Minibinder design against Bacteroides serine O-acetyltransferase

The target is serine O-acetyltransferase from Bacteroides, an enzyme of cysteine biosynthesis. The sequence used may cover only one domain.

Target sequence: MEVIRCIFFLMRSFPCFLIYWSLNADTKLLIQGDINRYGKKDTILSLHELLLNNPVFRRLFYVRIITESVIKYRMARWCYRPLDSLEISSTTGLIGRGLMVMHGYSTIIFCHSMGKNCTVYQNVTIGRGKKINGIDVPIIGDNVTIYAGAIVIGGVHIGDNVKIGAGAVVVKDVPENTTVVGGTIRMIKQE

Starting binder, 64 residues: MLDELADLAERYEADPDSEELYRRFLRLYQRLMNDDNISPADRKRIKEIFYEVEERHAQVRERR

Structure prediction before any mutation:
């Protein structure tokens, strides 16, 4: 079923294929890494399948393109509607390959820079906060996982292989290989 | 390529108002960080250089 649907709608992706082929090698490598995070080879058919079926991937694909060229983005953006509630940007344009956004609803990623192979869930806010050494948006390392509802704000450094637990509010640096958890619940008996 | 990154960082420190040097540095940094053949020790050094440049860049921006 999905294979047949994929073939029938191949022409819908054709403008995106043309734009993809025109991208510089660095941008293609980012997109290829993004495709690979779904367990797929970085083929044009895999690109088509993701664009056809995944509004979250569409958002990231368009972000990769606009980071290289506004004109190429304006030519490509009409092929598929991305998830409207997902925002991805950085002050440096440095978002490493293989970003996986799970579900993506109401997630805002606004960082200084982000390393490779990060995972970010829905309802996450990464954004502006306290200025530290002149920087007011997070610097995020490699292989970081940020679970649903977490908030990461300010010019903090998030080390490699960090996991930020659901609902956690991060306003300080987190060393590499660390798991951050939110506050414990309080159980107050009603009388 | 690490030597080239370090050279760009040193040149940027000598001329921190140069947007051209900063953009060249960011482009090279991105290539290095997406390269799977870079050793863990080299990746750590590349990140250290990047953080130093970014702190310097932020300081220059704050002056104006």
């Amino acid at each position: 079923m999905e294979v047949i649907r994929c073939i029938f709608f191949l022409m819908r992706s054709f403008p995106c294929f043309l734009i993809y082929w025109s991208l510089n090698a660095d941008t293609k490598l980012l997109i290829q890494g993004d495709i690979n995070r779904y367990g797929k080879k970085d083929t044009i058919l895999s690109l088509h399948e993701l664009l056809l079926n995944n509004p979250v991937f569409r958002r990231l694909f368009y972000v990769r393109i606009i980071t290289e060229s506004v004109i190429k983005y304006r030519m490509a953006r009409w092929c598929y509607r991305p998830l409207d509630s997902l925002e991805i940007s950085s002050t440096t344009g440095l978002i490493g390959r293989g970003l996986m956004v799970m579900h993506g609803y109401s997630t805002i990623i606004f960082c200084h820079s982000m390393g490779k192979n990060c995972t970010v869930y829905q309802n996450v806010t990464i954004g502006r906060g306290k200025k530290i050494n002149g920087i007011d948006v997070p610097i995020i390392g490699d292989n970081v996982t940020i679970y649903a509802g977490a908030i990461v704000i300010g010019g903090v450094h998030i080390g490699d292989n960090v996991k930020i637990g659901a609902g956690a509010v991060v306003v300080k640096d987190v060393p590499e290989n660390t798991t951050v958890v939110g506050g414990t619940i309080r159980m107050i008996k009603q009388e | 390529m690490l030597d080239e990154l370090a050279d760009l960082a040193e040149r940027y420190e000598a001329d921190p108002d140069s947007e051209e040097l900063y953009r060249r540095f960011l482009r090279l940094y991105q290539r290095l960080m997406n390269d799977d053949n870079i050793s863990p020790a080299d990746r750590k050094r590349i990140k250290e250089i990047f953080y130093e440049v970014e702190e310097r860049h932020a300081q220059v921006r704050e002056r104006r």

The target's site is mostly loops, with a helical edge at Asp26, Leu29 and Leu30. It combines nonpolar residues (Leu94, Ile135, Ile139), histidines (His112, His157), bases (Arg97, Lys116, Lys131) and acids (Asp142, Asp160). The binder meets it with helices 2 and 3 and the loop between them.

All structures and outcomes here come from computation, not from experiment. Each variant is built on and compared with the reference, the best design up to that point. Swapped residues always belong to the binder, and the residues they contact belong to the target.

1. Ala58→Val/Glu62→Ala. In helix 3, Ala58 rests against Gly134 and Glu62 forms a salt bridge with Lys131. The variant is predicted to engage the target less strongly than the reference. Val58 still meets Gly134, but Ala62 has no lasting contact, and binder Glu55 loses its hold on Asn133. The missing charge pair or the bulkier valine could be responsible.

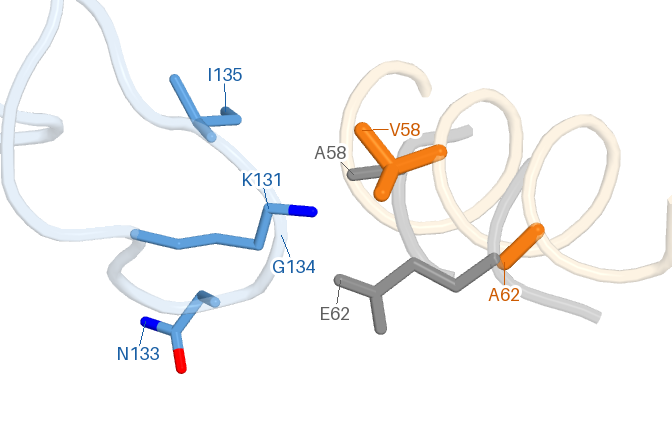
Ala58→Val/Glu62→Ala near target Lys131, Asn133, Gly134 and Ile135, with old side chains gray, new ones orange and target residues blue. Dashes in these pictures mark polar contacts in a single prediction; a bond that most other predictions lack is treated as absent in the text.

2. Phe50→Gln. Phe50, in helix 3, lies against Leu94, His112 and Ser113. Binding-wise, the variant is predicted to be severely impaired. The model cannot place it on the target with confidence. A flexible, polar amide is probably a poor substitute for a broad nonpolar ring here.

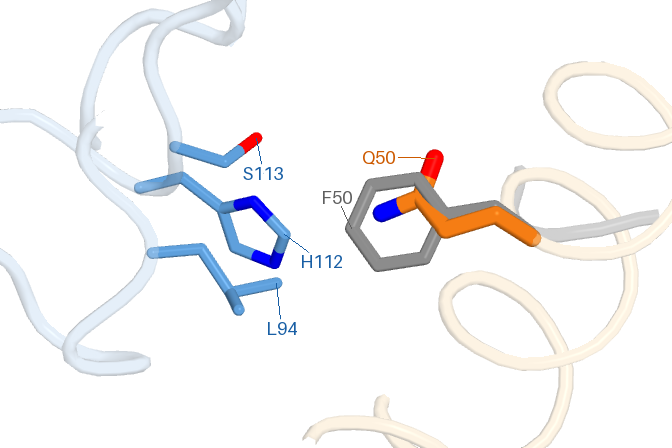
Phe50→Gln with target Leu94, His112 and Ser113.

3. Glu55→Asp/Glu62→Phe. In helix 3, Glu55 touches and hydrogen-bonds to Asn133, while Glu62 pairs with Lys131. Given these swaps, the model expects greatly diminished binding. No reliable bound arrangement emerges. Aspartate has a shorter reach and phenylalanine cannot form a salt bridge, but their effects cannot be separated.

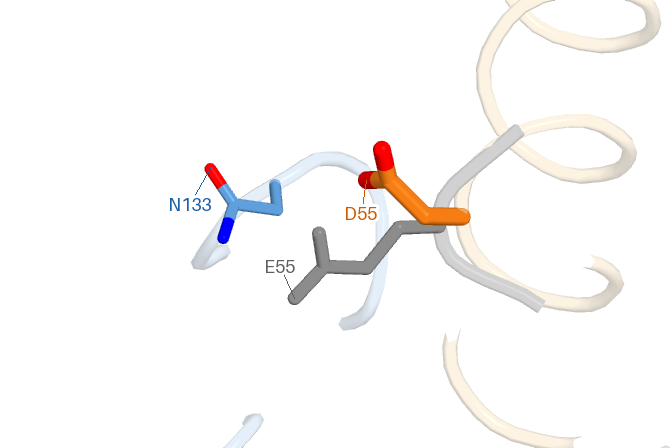
Glu55→Asp with target Asn133.

4. Gln30→Lys/Arg43→Ala. Gln30, in helix 2, contacts Leu94. Arg43, in helix 3, forms a salt bridge with Asp142 but sits near the like-charged Lys116. Set against the reference, the variant has inferior predicted binding. Lys30 still reaches Leu94, Ala43 makes no consistent contact, and binder Arg31 no longer packs against target Asp26. Losing the link to Asp142 may outweigh any relief from repulsion, though the lysine could also contribute.

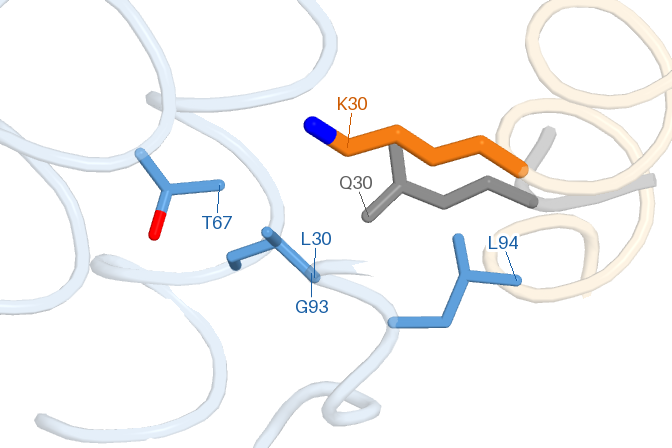
Gln30→Lys with target Leu30, Thr67, Gly93 and Leu94.

5. Phe50→Met. The helix 3 phenylalanine spans Leu94, His112 and Ser113. The variant is modelled as engaging the target less strongly than the reference. Met50 retains only His112, which suggests that a nonpolar side chain also needs the right shape to cover this patch.

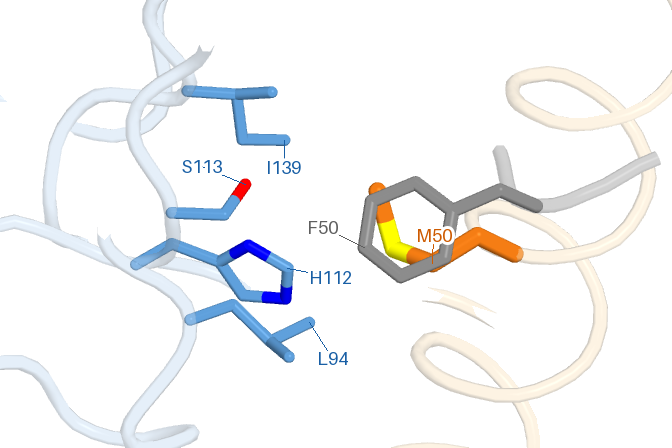
Phe50→Met with target Leu94, His112, Ser113 and Ile139.

6. Glu62→Trp. Glu62, near the end of helix 3, pairs with Lys131. In predicted binding, the variant is impaired. Trp62 only grazes the lysine. As this swap stands alone, it supports the inference that the negative charge is useful and that aromatic bulk cannot replace it.

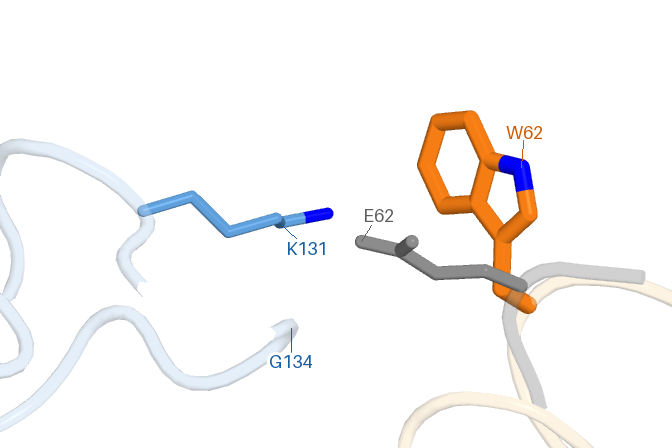
Glu62→Trp with target Lys131 and Gly134.

7. Leu26→Glu. Binder Leu26, in helix 2, just brushes Thr92 and Leu94. Given this swap, the model expects essentially unaltered binding. Glu26 settles against Leu94, while binder Glu55 loses its hydrogen bond to Asn133. The position seems peripheral enough to tolerate a charge, and the reference keeps leucine.

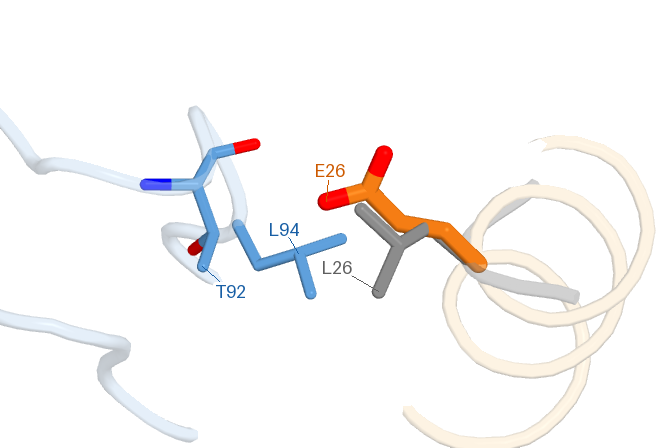
Leu26→Glu with target Thr92 and Leu94.

8. Met33→Leu/Asp36→Trp. Met33, in helix 2, makes glancing contact with Lys116 and Asp142. Asp36, in the following loop, forms salt bridges with Arg97 and Lys116. Compared with the reference, predicted binding is far inferior. The model finds no dependable placement. Replacing an acid with a large neutral ring beside these bases is a plausible cause, but Leu33 may share the blame.

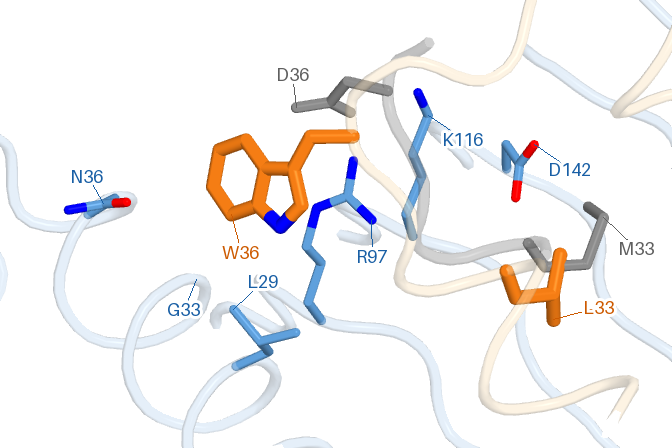
Met33→Leu/Asp36→Trp with target Leu29, Arg97, Lys116 and Asp142.

9. Arg43→Tyr/Glu55→Tyr. In helix 3, Arg43 pairs with Asp142 close to Lys116, and Glu55 hydrogen-bonds to Asn133. The variant is predicted to engage the target more strongly and becomes the reference. Tyr43 lies against Asp142 and hydrogen-bonds to it, and Tyr55 covers Asn133 and Ile135. Binder Asn34 loses a hydrogen bond to the Arg97 backbone. Tyr43 plausibly keeps the acid as a partner without repelling Lys116, while Tyr55 adds nonpolar contact. Neither can be credited alone.

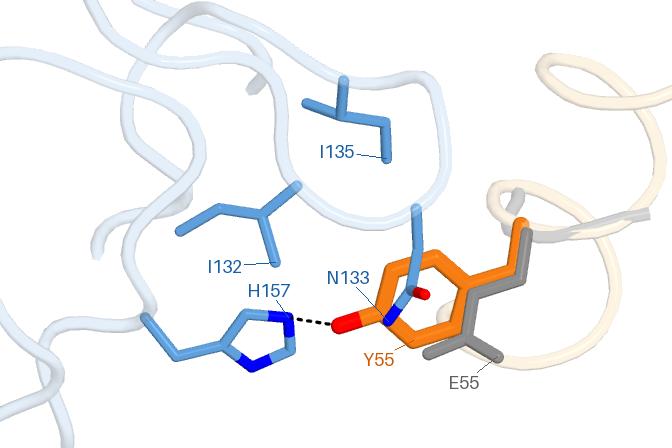
Glu55→Tyr with target Ile132, Asn133, Ile135 and His157.

10. Phe50→Trp. Phe50 still sits on Leu94, His112 and Ser113. Binding-wise, the variant is computed to be impaired. Trp50 keeps those partners and adds Ile139, and binder Met33 and Asn34 gain hydrogen bonds to Lys116 and Arg97, respectively. However, binder Lys47 loses its salt bridges with Asp142 and Asp160, and binder Tyr43 stops packing against Asp142. The larger ring may shift helix 3 away from these acids.

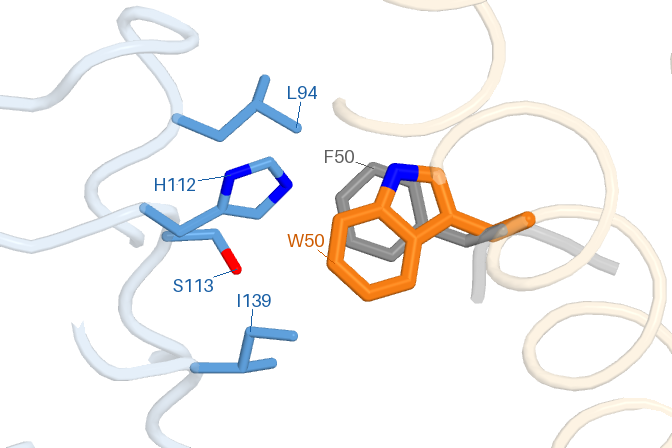
Phe50→Trp with target Leu94, His112, Ser113 and Ile139.

11. Leu32→Ala. Leu32, in helix 2, has no persistent contact with the target. Given this swap, the model expects improved binding, and the variant becomes the reference. Ala32 also stays clear of the target, and binder Tyr43 loses its packing against Asp142. The contacts do not explain the gain.

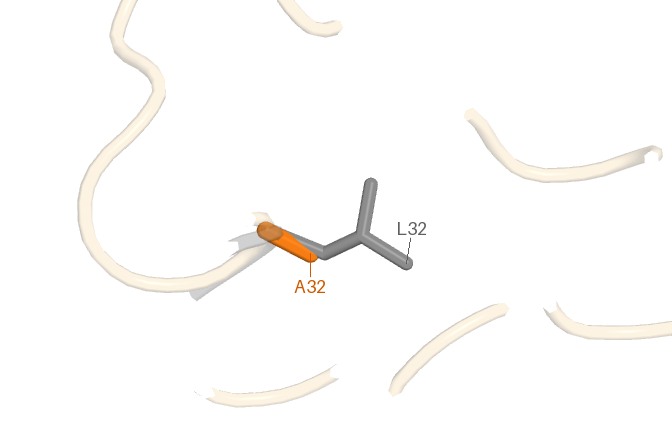
Leu32→Ala, with no target residue close enough to draw.

12. Val60→Ile. Val60, late in helix 3, makes no regular contact with the target. Set against the reference, predicted binding is about the same. Ile60 likewise stays out of the interface, probably leaving this conservative swap little to affect. Valine is retained.

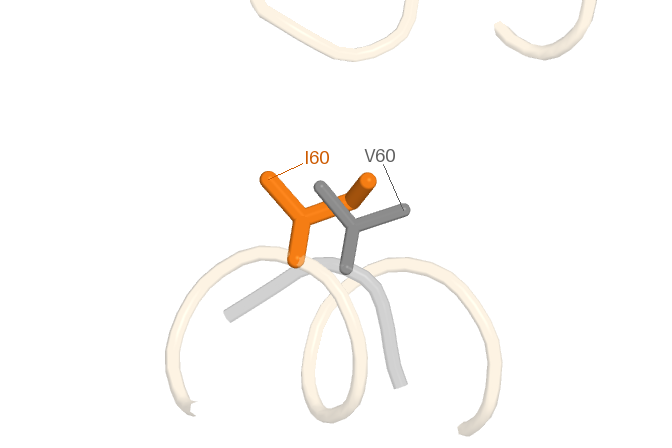
Val60→Ile, with no target residue near enough to show.

13. Glu54→Ser. Glu54, in helix 3, leans on His112 and hydrogen-bonds to it. The variant is expected to engage the target more strongly and becomes the reference. Ser54 only skims His112 and Ile135, but binder Leu26 now packs against Leu94 and binder Met33 against Gly96. The smaller side chain may let helix 2 settle closer, more than repaying the lost hydrogen bond.

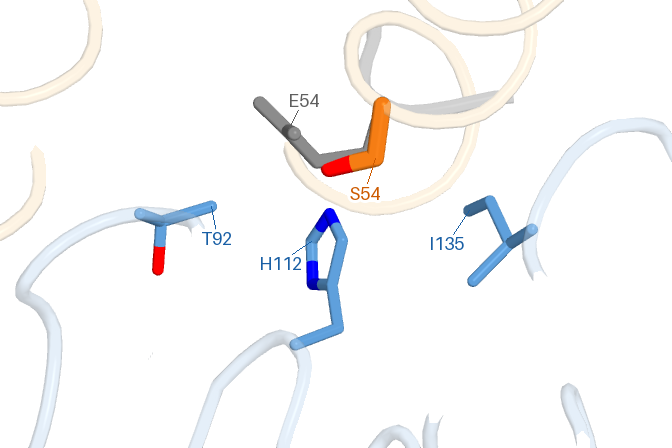
Glu54→Ser with target Thr92, His112 and Ile135.

14. Tyr22→Glu/Phe50→Leu. Tyr22, in helix 2, lightly touches Thr92 and His112, and Phe50 covers Leu94, His112 and Ser113. In predicted binding, the variant is heavily impaired. Glu22 holds no contact and Leu50 misses Ser113. Binder Gln30 and Met33 leave Leu94, and Met33 also leaves Gly96. New contacts from binder Leu26 to Thr92, Tyr43 to Asp142 and Ser54 to His112 evidently do not compensate. The loss fits a need for phenylalanine at 50, although Glu22 may contribute.

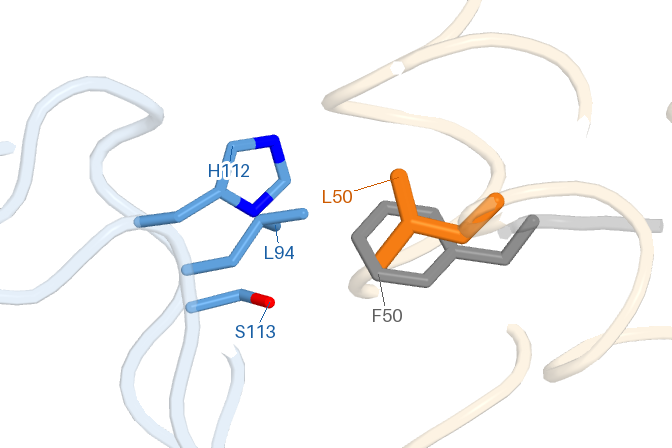
Phe50→Leu with target Leu94, His112 and Ser113.

15. Ala58→Leu. Ala58, in helix 3, now nestles against Gly134 and Ile135. Given this swap, the model expects diminished binding. Leu58 keeps only Ile135, binder Tyr51 loses its hydrogen bond to His157, and binder Tyr55 leaves Ile139. A larger side chain probably holds the helix off this loop, which would also fit the earlier valine variant.

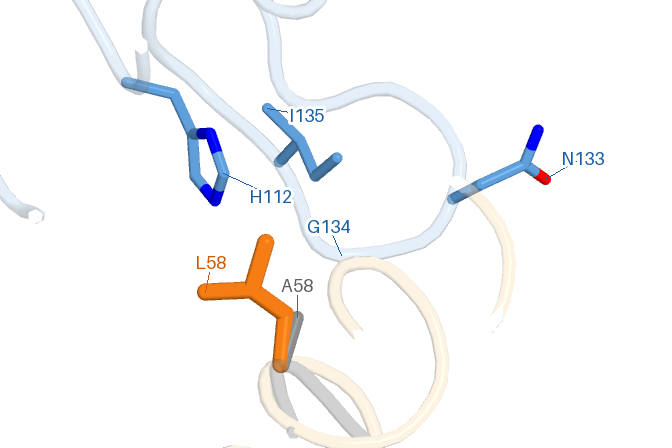
Ala58→Leu with target His112, Asn133, Gly134 and Ile135.

The best design overall is variant 13, which carries Leu32→Ala/Arg43→Tyr/Glu54→Ser/Glu55→Tyr. Its modelled interface is confident, and its predicted binding is far better than that of the start.

Final binder: MLDELADLAERYEADPDSEELYRRFLRLYQRAMNDDNISPADYKRIKEIFYEVSYRHAQVRERR

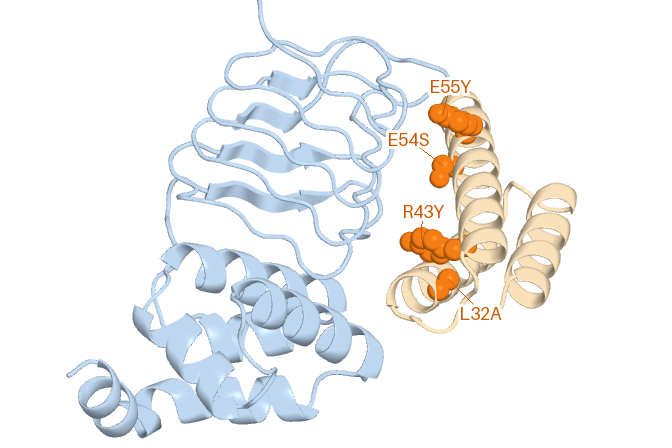
The final complex, with the target pale blue, the binder pale orange and side chains that differ from the start as orange spheres.

The predictions favor a binder that surrounds target Leu94 with its own Leu26, Tyr29, Gln30, Met33 and Phe50. Phenylalanine at 50 also covers target His112 and Ser113, and every replacement tried fares worse, whether polar, aliphatic or larger. Further along helix 3, binder Tyr51 meets target Ile139 and His157. Tyrosines at binder 43 and 55 are favored as a pair, the first hydrogen-bonding to Asp142 and the second covering Asn133, Ile135 and Ile139. Small side chains suit binder positions 54 and 58, and alanine is preferred over leucine at 32 for reasons that remain unclear.

Around this core, the favored design matches the target's charges: binder Arg31 faces Asp26, Asp36 faces Arg97, Lys47 faces Asp142 and Asp160, and Glu62 faces Lys131. Of these, only Glu62 is tested alone. The predictions argue against replacing Phe50, enlarging Ala58 or trading the acids at binder 36 and 62 for bulky rings, even where a larger side chain looks able to reach more of the target.